# Designing a minibinder for ribosomal protein uL10

The target is large ribosomal subunit protein uL10 from Alphaproteobacteria.

Target sequence: MALTREQKGDQVAWISTVLNDNEVLVVIENKGLSVAQVSDLRSKLREVGAGMKVVKNRLAKIALAKVDGGNDVAPLFVGPTFIGYSEDPVTAPKVLVEWAKKSDKVEIRGGLMAGTALNADGITNLSKMPSREEIIAQIAGSLTAPAANISGAIGAPAANLAACVKTIAEKEDA

Starting binder: GGGRRRRRRRRRRRRIIMMMMRRTRRLIRMLERMQRNSEGYSDDERQNIAMALFQARRILRILQEM

The predicted pose of the binder on its target:
């Protein structure tokens, strides 16, 4: 359906607001979701304070051109897509990754996290990281128990990070 | 009494938080160095550094609020 010039401007402005107000944006391919499936996914996202929206790909790219890392994400907006977003960077990824495990009607393509473009594996890794509430609980638990493990609060990226640290050390020794 | 024990627990808690903040700041500095020296890294490795750095900064902010 064609949008008027004013409606296009409103959608670009709305997408820009989402990009500014949220820490993560996930790009998802719609591979044939039913109305019931869309309602279910939207409800699950809403339960945790996240959201989703179908956007015109061209208008999303216009909004993305104005933010850090947006041009690296813009190529993901091809064909039938929608976005998921949340203020907490792991909240929307957790719901979307889990939902996508149960359905072949969506495919996570990647996303944008605070100016950094992530591929599909990056979104999966982000979904494994603890939420803000979980981090606060881990810190509170450490205050009542010996020895804190900051590495554990980083989550899944810590294993990949160990490889990166080793690579740097080997280069500097050479 | 209870007041002395409560003050001792508060001091220990503050020491632990400050220790966590120092460790987190050290990690952030290492990750920033890795990011600056990332020309030889794959796109996946640069992504992992960026994700770790983002999370470490987030943890530091939470610790600072406590």

All structures and binding effects here are computer predictions, not measurements.

## The first helix, the loop and the second helix

What happens with alanine in place of the binder's Arg23, which grazes the target's Ile150? The replacement is expected to hurt, so the starting design remains the baseline. Alanine only brushes the target's Ile154, and the binder's Phe54 loses touch with the target's Glu23. These marginal contacts do not clearly explain the loss.

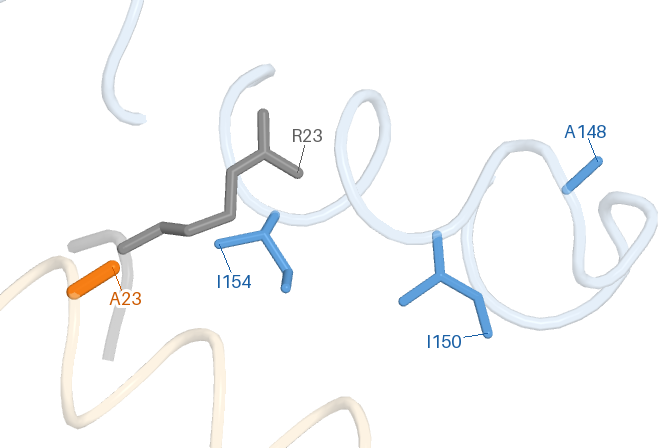
Alanine in place of Arg23 near the target's Ile150 and Ile154, with the old side chain gray, the new one orange and target residues blue. In every panel, a dashed line is a polar contact in that particular model; the discussion ignores those that don't recur across predictions.

How does the second helix take glutamate in place of Ala50, asparagine in place of Gln55 and tyrosine in place of Ile62? On the target, Ala50 meets Thr116, Gln55 touches Met129 and Ile154 and hydrogen-bonds to the Ala153 backbone, and Ile62 meets Arg132 and Ile135. By the model, this design is far less likely to bind, and it is dropped. No reliable arrangement emerges; added charge, shorter reach or extra bulk could each be responsible.

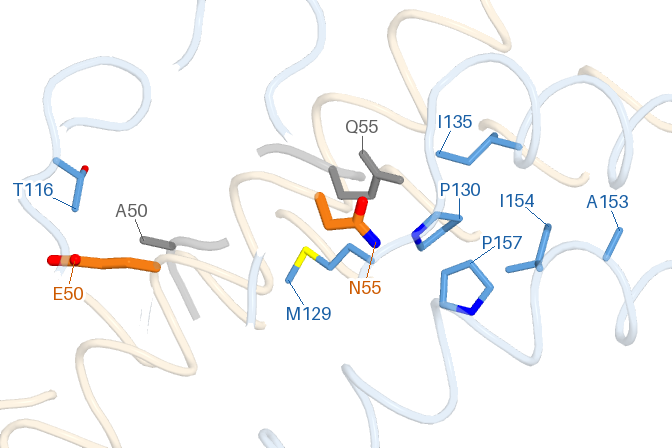
Asparagine in place of Gln55 and glutamate in place of Ala50, with the target's Thr116, Met129, Ala153 and Ile154.

What about histidine in place of the binder's Arg23, beside the target's Ile150, and methionine in place of the loop's Tyr41, which rests on the target's Ile168? The pair is expected to hurt, leaving the baseline unchanged. Neither new residue keeps a stable contact, and the binder's Met34 and Phe54 lose the target's Val165 and Glu23, respectively. Tyrosine's broad ring may cover the isoleucine better, though its effect is not isolated.

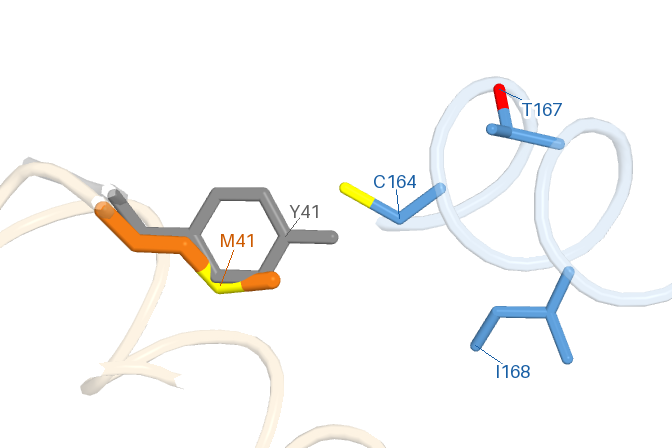
Methionine in place of Tyr41, with the target's Cys164, Thr167 and Ile168.

The binder's Asn48 touches the target's Asn160, while its Arg58 forms a salt bridge with the target's Asp88, leans on Pro89 and hydrogen-bonds to the Pro130 backbone. What follows from alanine in place of Asn48 and glycine in place of Arg58? The model makes binding far less likely, and the baseline stays. The complex cannot be placed with confidence. Glycine removes a whole side chain and tends to loosen helices, which may contribute.

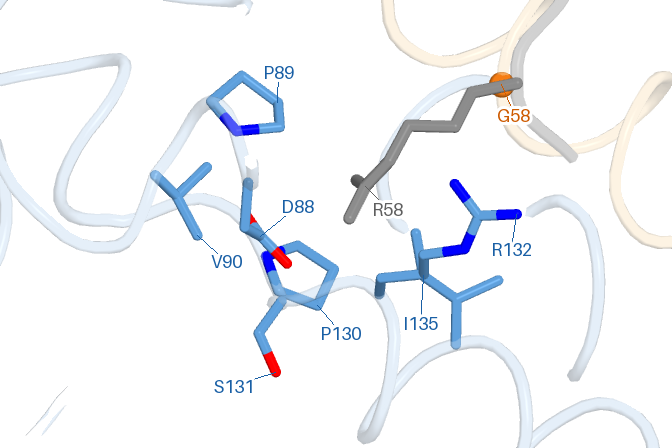
Glycine in place of Arg58, with the target's Asp88, Pro89 and Pro130.

## Along the second helix

What if the binder has aspartate in place of Glu45, leucine in place of Ala52 and methionine in place of Phe54? On the target, Glu45 touches Cys164, Ala52 scarcely reaches Ile154 and Leu161, and Phe54 covers Glu23, Pro89, Met113 and Ala114. Together these are expected to help, and all three enter the baseline.

Leu52 now sits against the target's Leu161, Met54 keeps the target's Pro89 and Met113, and Asp45 has no lasting partner. The binder's Arg58 gains the target's Val90, while its Gln47 loses a hydrogen bond to the target's Asn119. Leucine plausibly fills a hydrophobic gap, but the credit belongs to the group.

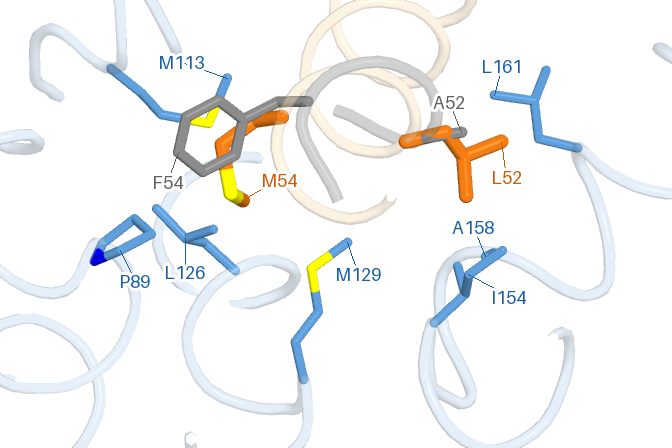
Methionine in place of Phe54 and leucine in place of Ala52, with the target's Pro89, Met113 and Leu161.

The binder's Asp44 brushes the target's Asn119, and its Leu63 rests on the target's Ile139. How do leucine in place of Asp44 and phenylalanine in place of Leu63 fare? They are expected to hurt badly and are discarded. With no dependable structure, crowding by the ring is only a guess.

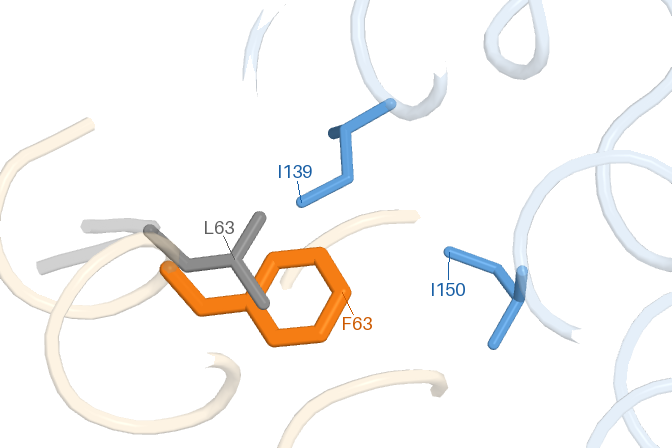
Phenylalanine in place of Leu63, with the target's Ile139 and Ile150.

Now consider leucine in place of the binder's Tyr41, tyrosine in place of Gln55 and lysine in place of Arg58. The old residues meet the target's Ile168, Met129 and the patch of Asp88, Pro89, Val90 and Pro130, respectively; what changes? Binding becomes far less likely by the model, so the baseline holds. No convincing complex forms. Keeping a positive charge at position 58 is not enough to carry this combination.

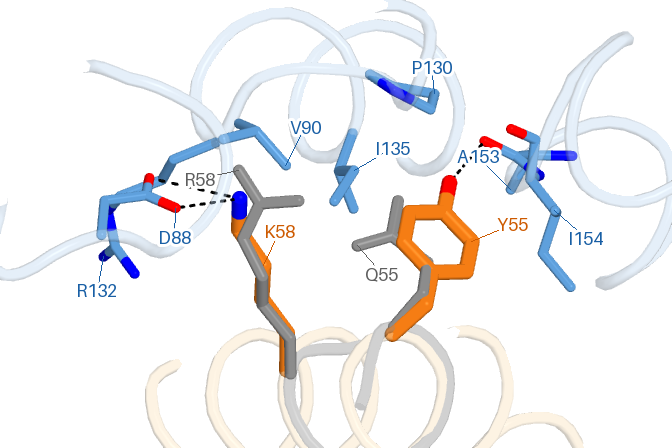
Tyrosine in place of Gln55 and lysine in place of Arg58, with the target's Asp88, Val90, Pro130 and Ile154.

What does tryptophan do in place of the binder's Leu52, which touches the target's Leu161? Predicted binding is about the same, and leucine stays. The ring reaches the target's Leu161, Cys164, Val165 and Ile168, so there appears to be room, but broader contact need not bring a benefit.

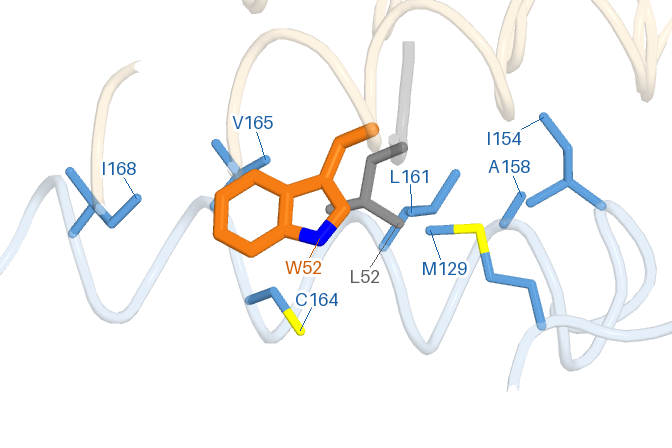
Tryptophan in place of Leu52, with the target's Leu161, Cys164, Val165 and Ile168.

## Where both helices meet the target

The binder's Met30 has no regular partner, its Gln47 touches the target's Leu118 and hydrogen-bonds to the Asn119 backbone, and its Ile59 meets the target's Ile135 and Ile154. What comes of tyrosine in place of Met30, asparagine in place of Gln47 and phenylalanine in place of Ile59? The model rates this design less likely to bind, and it is set aside.

Tyr30 finds no partner either, and Asn47 keeps the leucine contact but loses the hydrogen bond. Phe59 spreads over the target's Ile135, Ile139, Ile150 and Ala153, and the binder's Leu52 gains the target's Val165. The lost bond or an awkward ring may outweigh these additions.

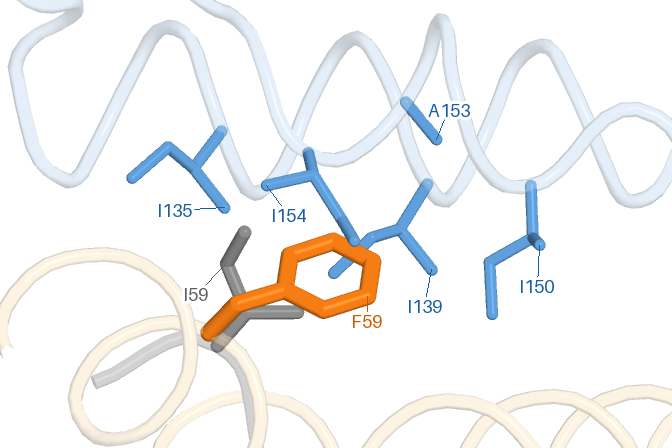
Phenylalanine in place of Ile59, with the target's Ile135, Ile139, Ile150 and Ala153.

What about arginine in place of the binder's Ile16, which touches the target's Leu143, and threonine in place of Ile62, which touches the target's Arg132 and Ile135? This step is expected to hurt and is not kept. Arg16 retains the leucine contact and hydrogen-bonds to its backbone, and the binder's Met20 also reaches that leucine. Thr62 lies among the target's Ile135, Ile136 and Ile139. Both replacements bring polar groups to oily surfaces, a possible cost.

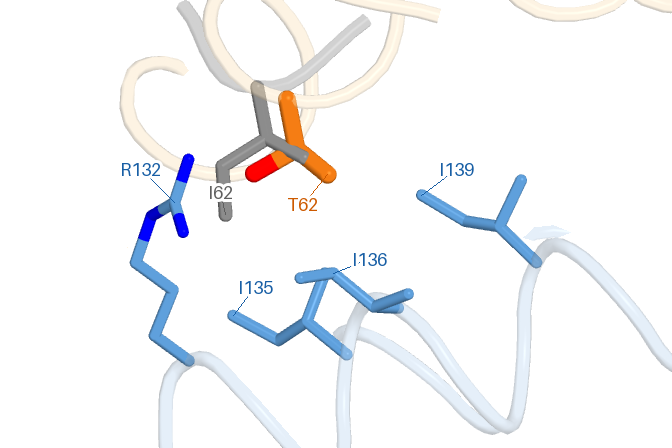
Threonine in place of Ile62, with the target's Arg132, Ile135, Ile136 and Ile139.

How does the binder respond to lysine in place of Arg33, leucine in place of Ile62 and glycine in place of Leu63? On the target, Arg33 forms a salt bridge with Glu172, Ile62 meets Arg132 and Ile135, and Leu63 meets Ile139. A large loss is predicted, and the baseline stands. The binder's placement becomes uncertain, perhaps because glycine strips away hydrophobic cover.

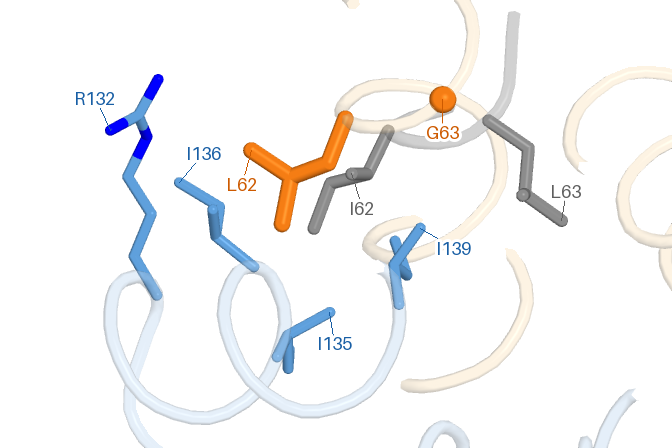
Leucine in place of Ile62 and glycine in place of Leu63, with the target's Arg132, Ile135 and Ile139.

What happens with methionine in place of the binder's Ala50, alanine in place of Leu52 and phenylalanine in place of Leu63, where the old residues touch the target's Thr116, Leu161 and Ile139, respectively? By the model, binding is far less likely, so none is kept. There is no trustworthy structure to inspect. Every replacement of Leu63 so far accompanies a large loss, though none comes alone.

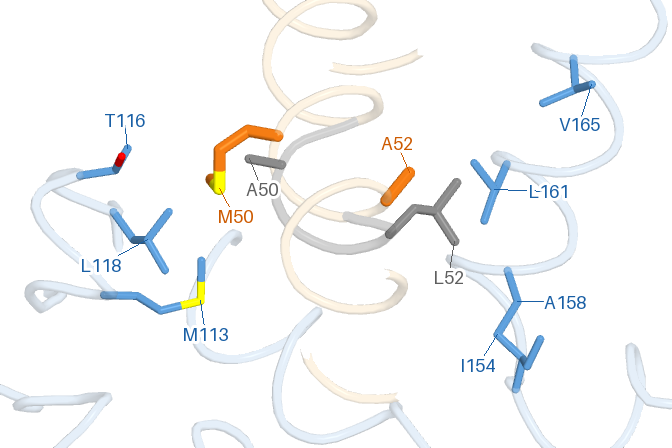
Methionine in place of Ala50 and alanine in place of Leu52, with the target's Thr116 and Leu161.

Does isoleucine in place of the binder's Met34, which lies against the target's Val165 and Ile168, change anything? It is expected to make little difference, and methionine remains. The shorter side chain only skims the valine, suggesting that close contact here is dispensable.

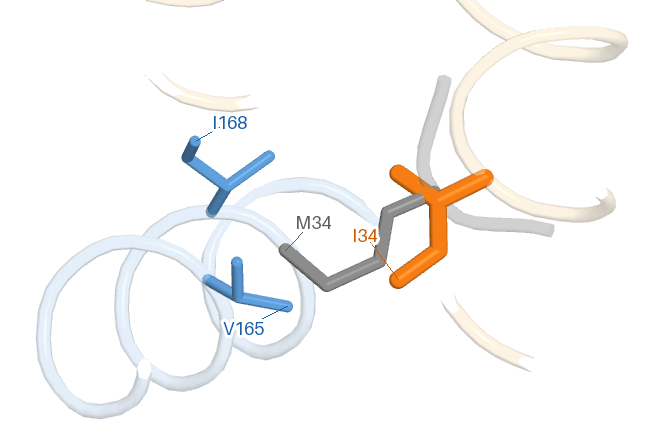
Isoleucine in place of Met34, with the target's Val165 and Ile168.

The binder's Leu27 grazes the target's Ile154, and its Met51 nestles among the target's Met113, Leu118, Gly122, Asn125 and Leu126. What follows from isoleucine in place of each? The pair is expected to help and joins the baseline.

Ile27 meets the target's Ala158 and Leu161, while Ile51 keeps its pocket but trades the target's Asn125 for Met129. The binder's Arg12 gains a hydrogen bond to the target's Ala145 backbone, and its Met20 and Leu31 reach the target's Ile139 and Val165, respectively. A snugger hydrophobic fit is plausible, from either replacement or both.

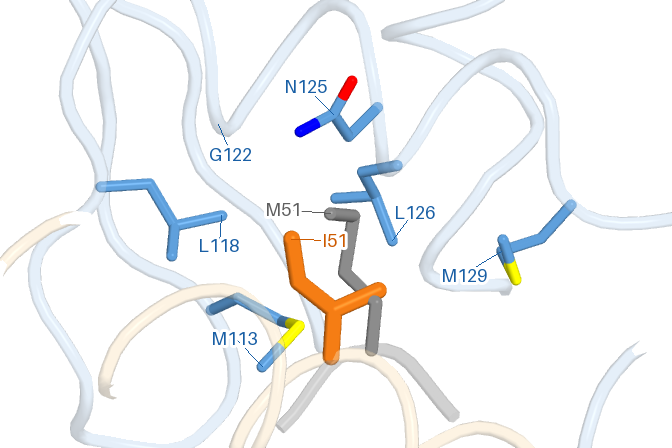
Isoleucine in place of Met51, with the target's Met113, Leu118, Leu126 and Met129.

## The tail and the helix leading to it

What does valine do in place of the binder's Met66, which touches the target's Ile139? The model finds binding about as likely as before, so the baseline is unchanged. Valine hardly reaches the isoleucine, implying that this terminal contact contributes little.

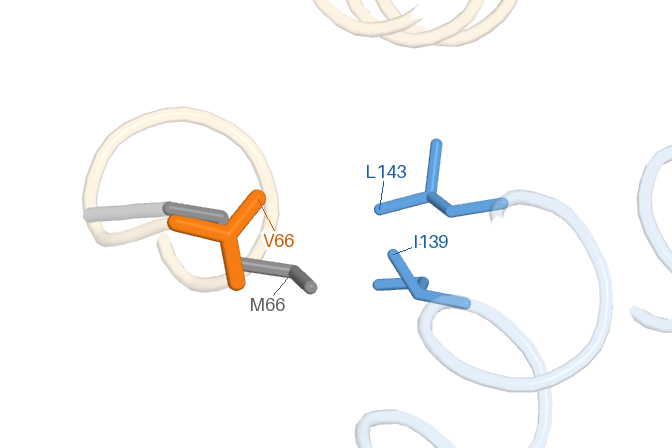
Valine in place of Met66, with the target's Ile139 and Leu143.

What about methionine in place of the binder's Arg58, with its salt bridge to the target's Asp88, hydrogen bond to the Pro130 backbone and contacts with Pro89 and Val90? This design is more likely to bind, by the model, and becomes the baseline.

Met58 gives up both polar bonds and lies against the target's Pro89, Arg132 and Ile135. The binder's Gln55 gains the target's Pro130, and its Met20 shifts from the target's Ile139 to Pro157. Less favorably, the binder's Ile27 loses the target's Leu161, and its Asp44 nears the target's like-charged Asp121. Position 58 seems to suit a long, neutral side chain beside the target's positive Arg132, consistent with the losses in the steps containing glycine and lysine.

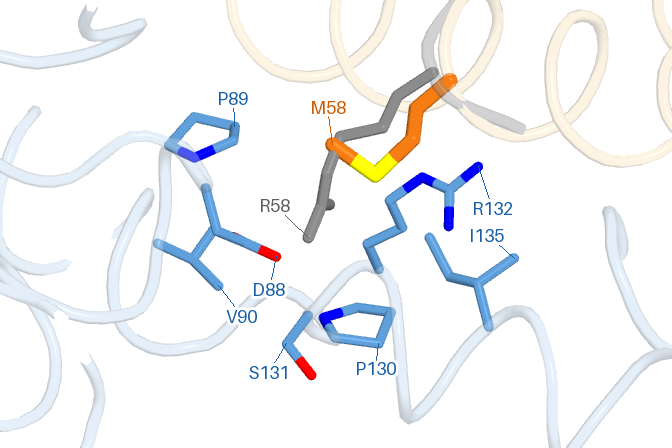
Methionine in place of Arg58, with the target's Asp88, Pro89, Arg132 and Ile135.

## What this target wants

The best design carries Ile27, Asp45, Ile51, Leu52, Met54 and Met58. Its interface is confidently modelled, and it is predicted to be far more likely to bind than the starting design.

Final binder: GGGRRRRRRRRRRRRIIMMMMRRTRRIIRMLERMQRNSEGYSDDDRQNIAILLMQARMILRILQEM

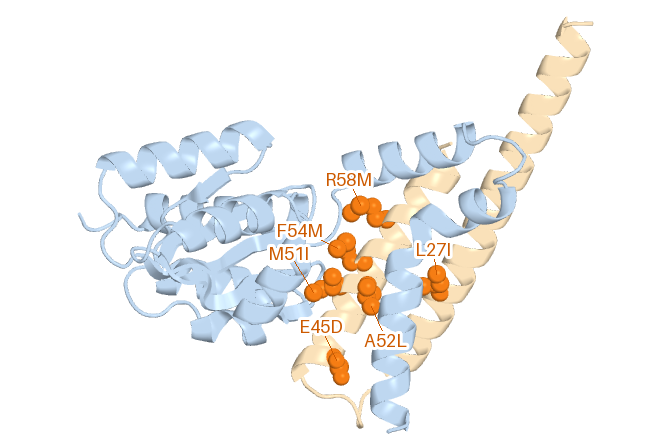
The final complex, with the target pale blue, the binder pale orange and side chains that differ from the start as orange spheres.

The predictions favor a largely hydrophobic face on the binder's second helix: Ile51 in the target's Met113, Leu118 and Leu126 pocket, Leu52 against the target's Leu161, Met54 and Met58 around the target's Pro89, and Ile59, Ile62 and Leu63 along the target's Ile135 to Ile139. From the first helix, Ile16 and Ile17 cover the target's Leu143, and Leu31 meets the target's Val165. Polar support comes from the binder's Gln47 and Gln55, which hydrogen-bond to target backbone, its Tyr41, which covers the target's Ile168 and bonds to Glu172, and its Glu65, paired with the target's Arg132.

The predictions prefer methionine to arginine at binder position 58, and tolerate tryptophan at 52, isoleucine at 34 and valine at 66. They discourage alanine at 23. Glycine in the second helix, larger residues at 50, rings at 55, 59, 62 or 63, and polar groups at 16 or 62 also look best avoided, although that evidence comes only from combined replacements.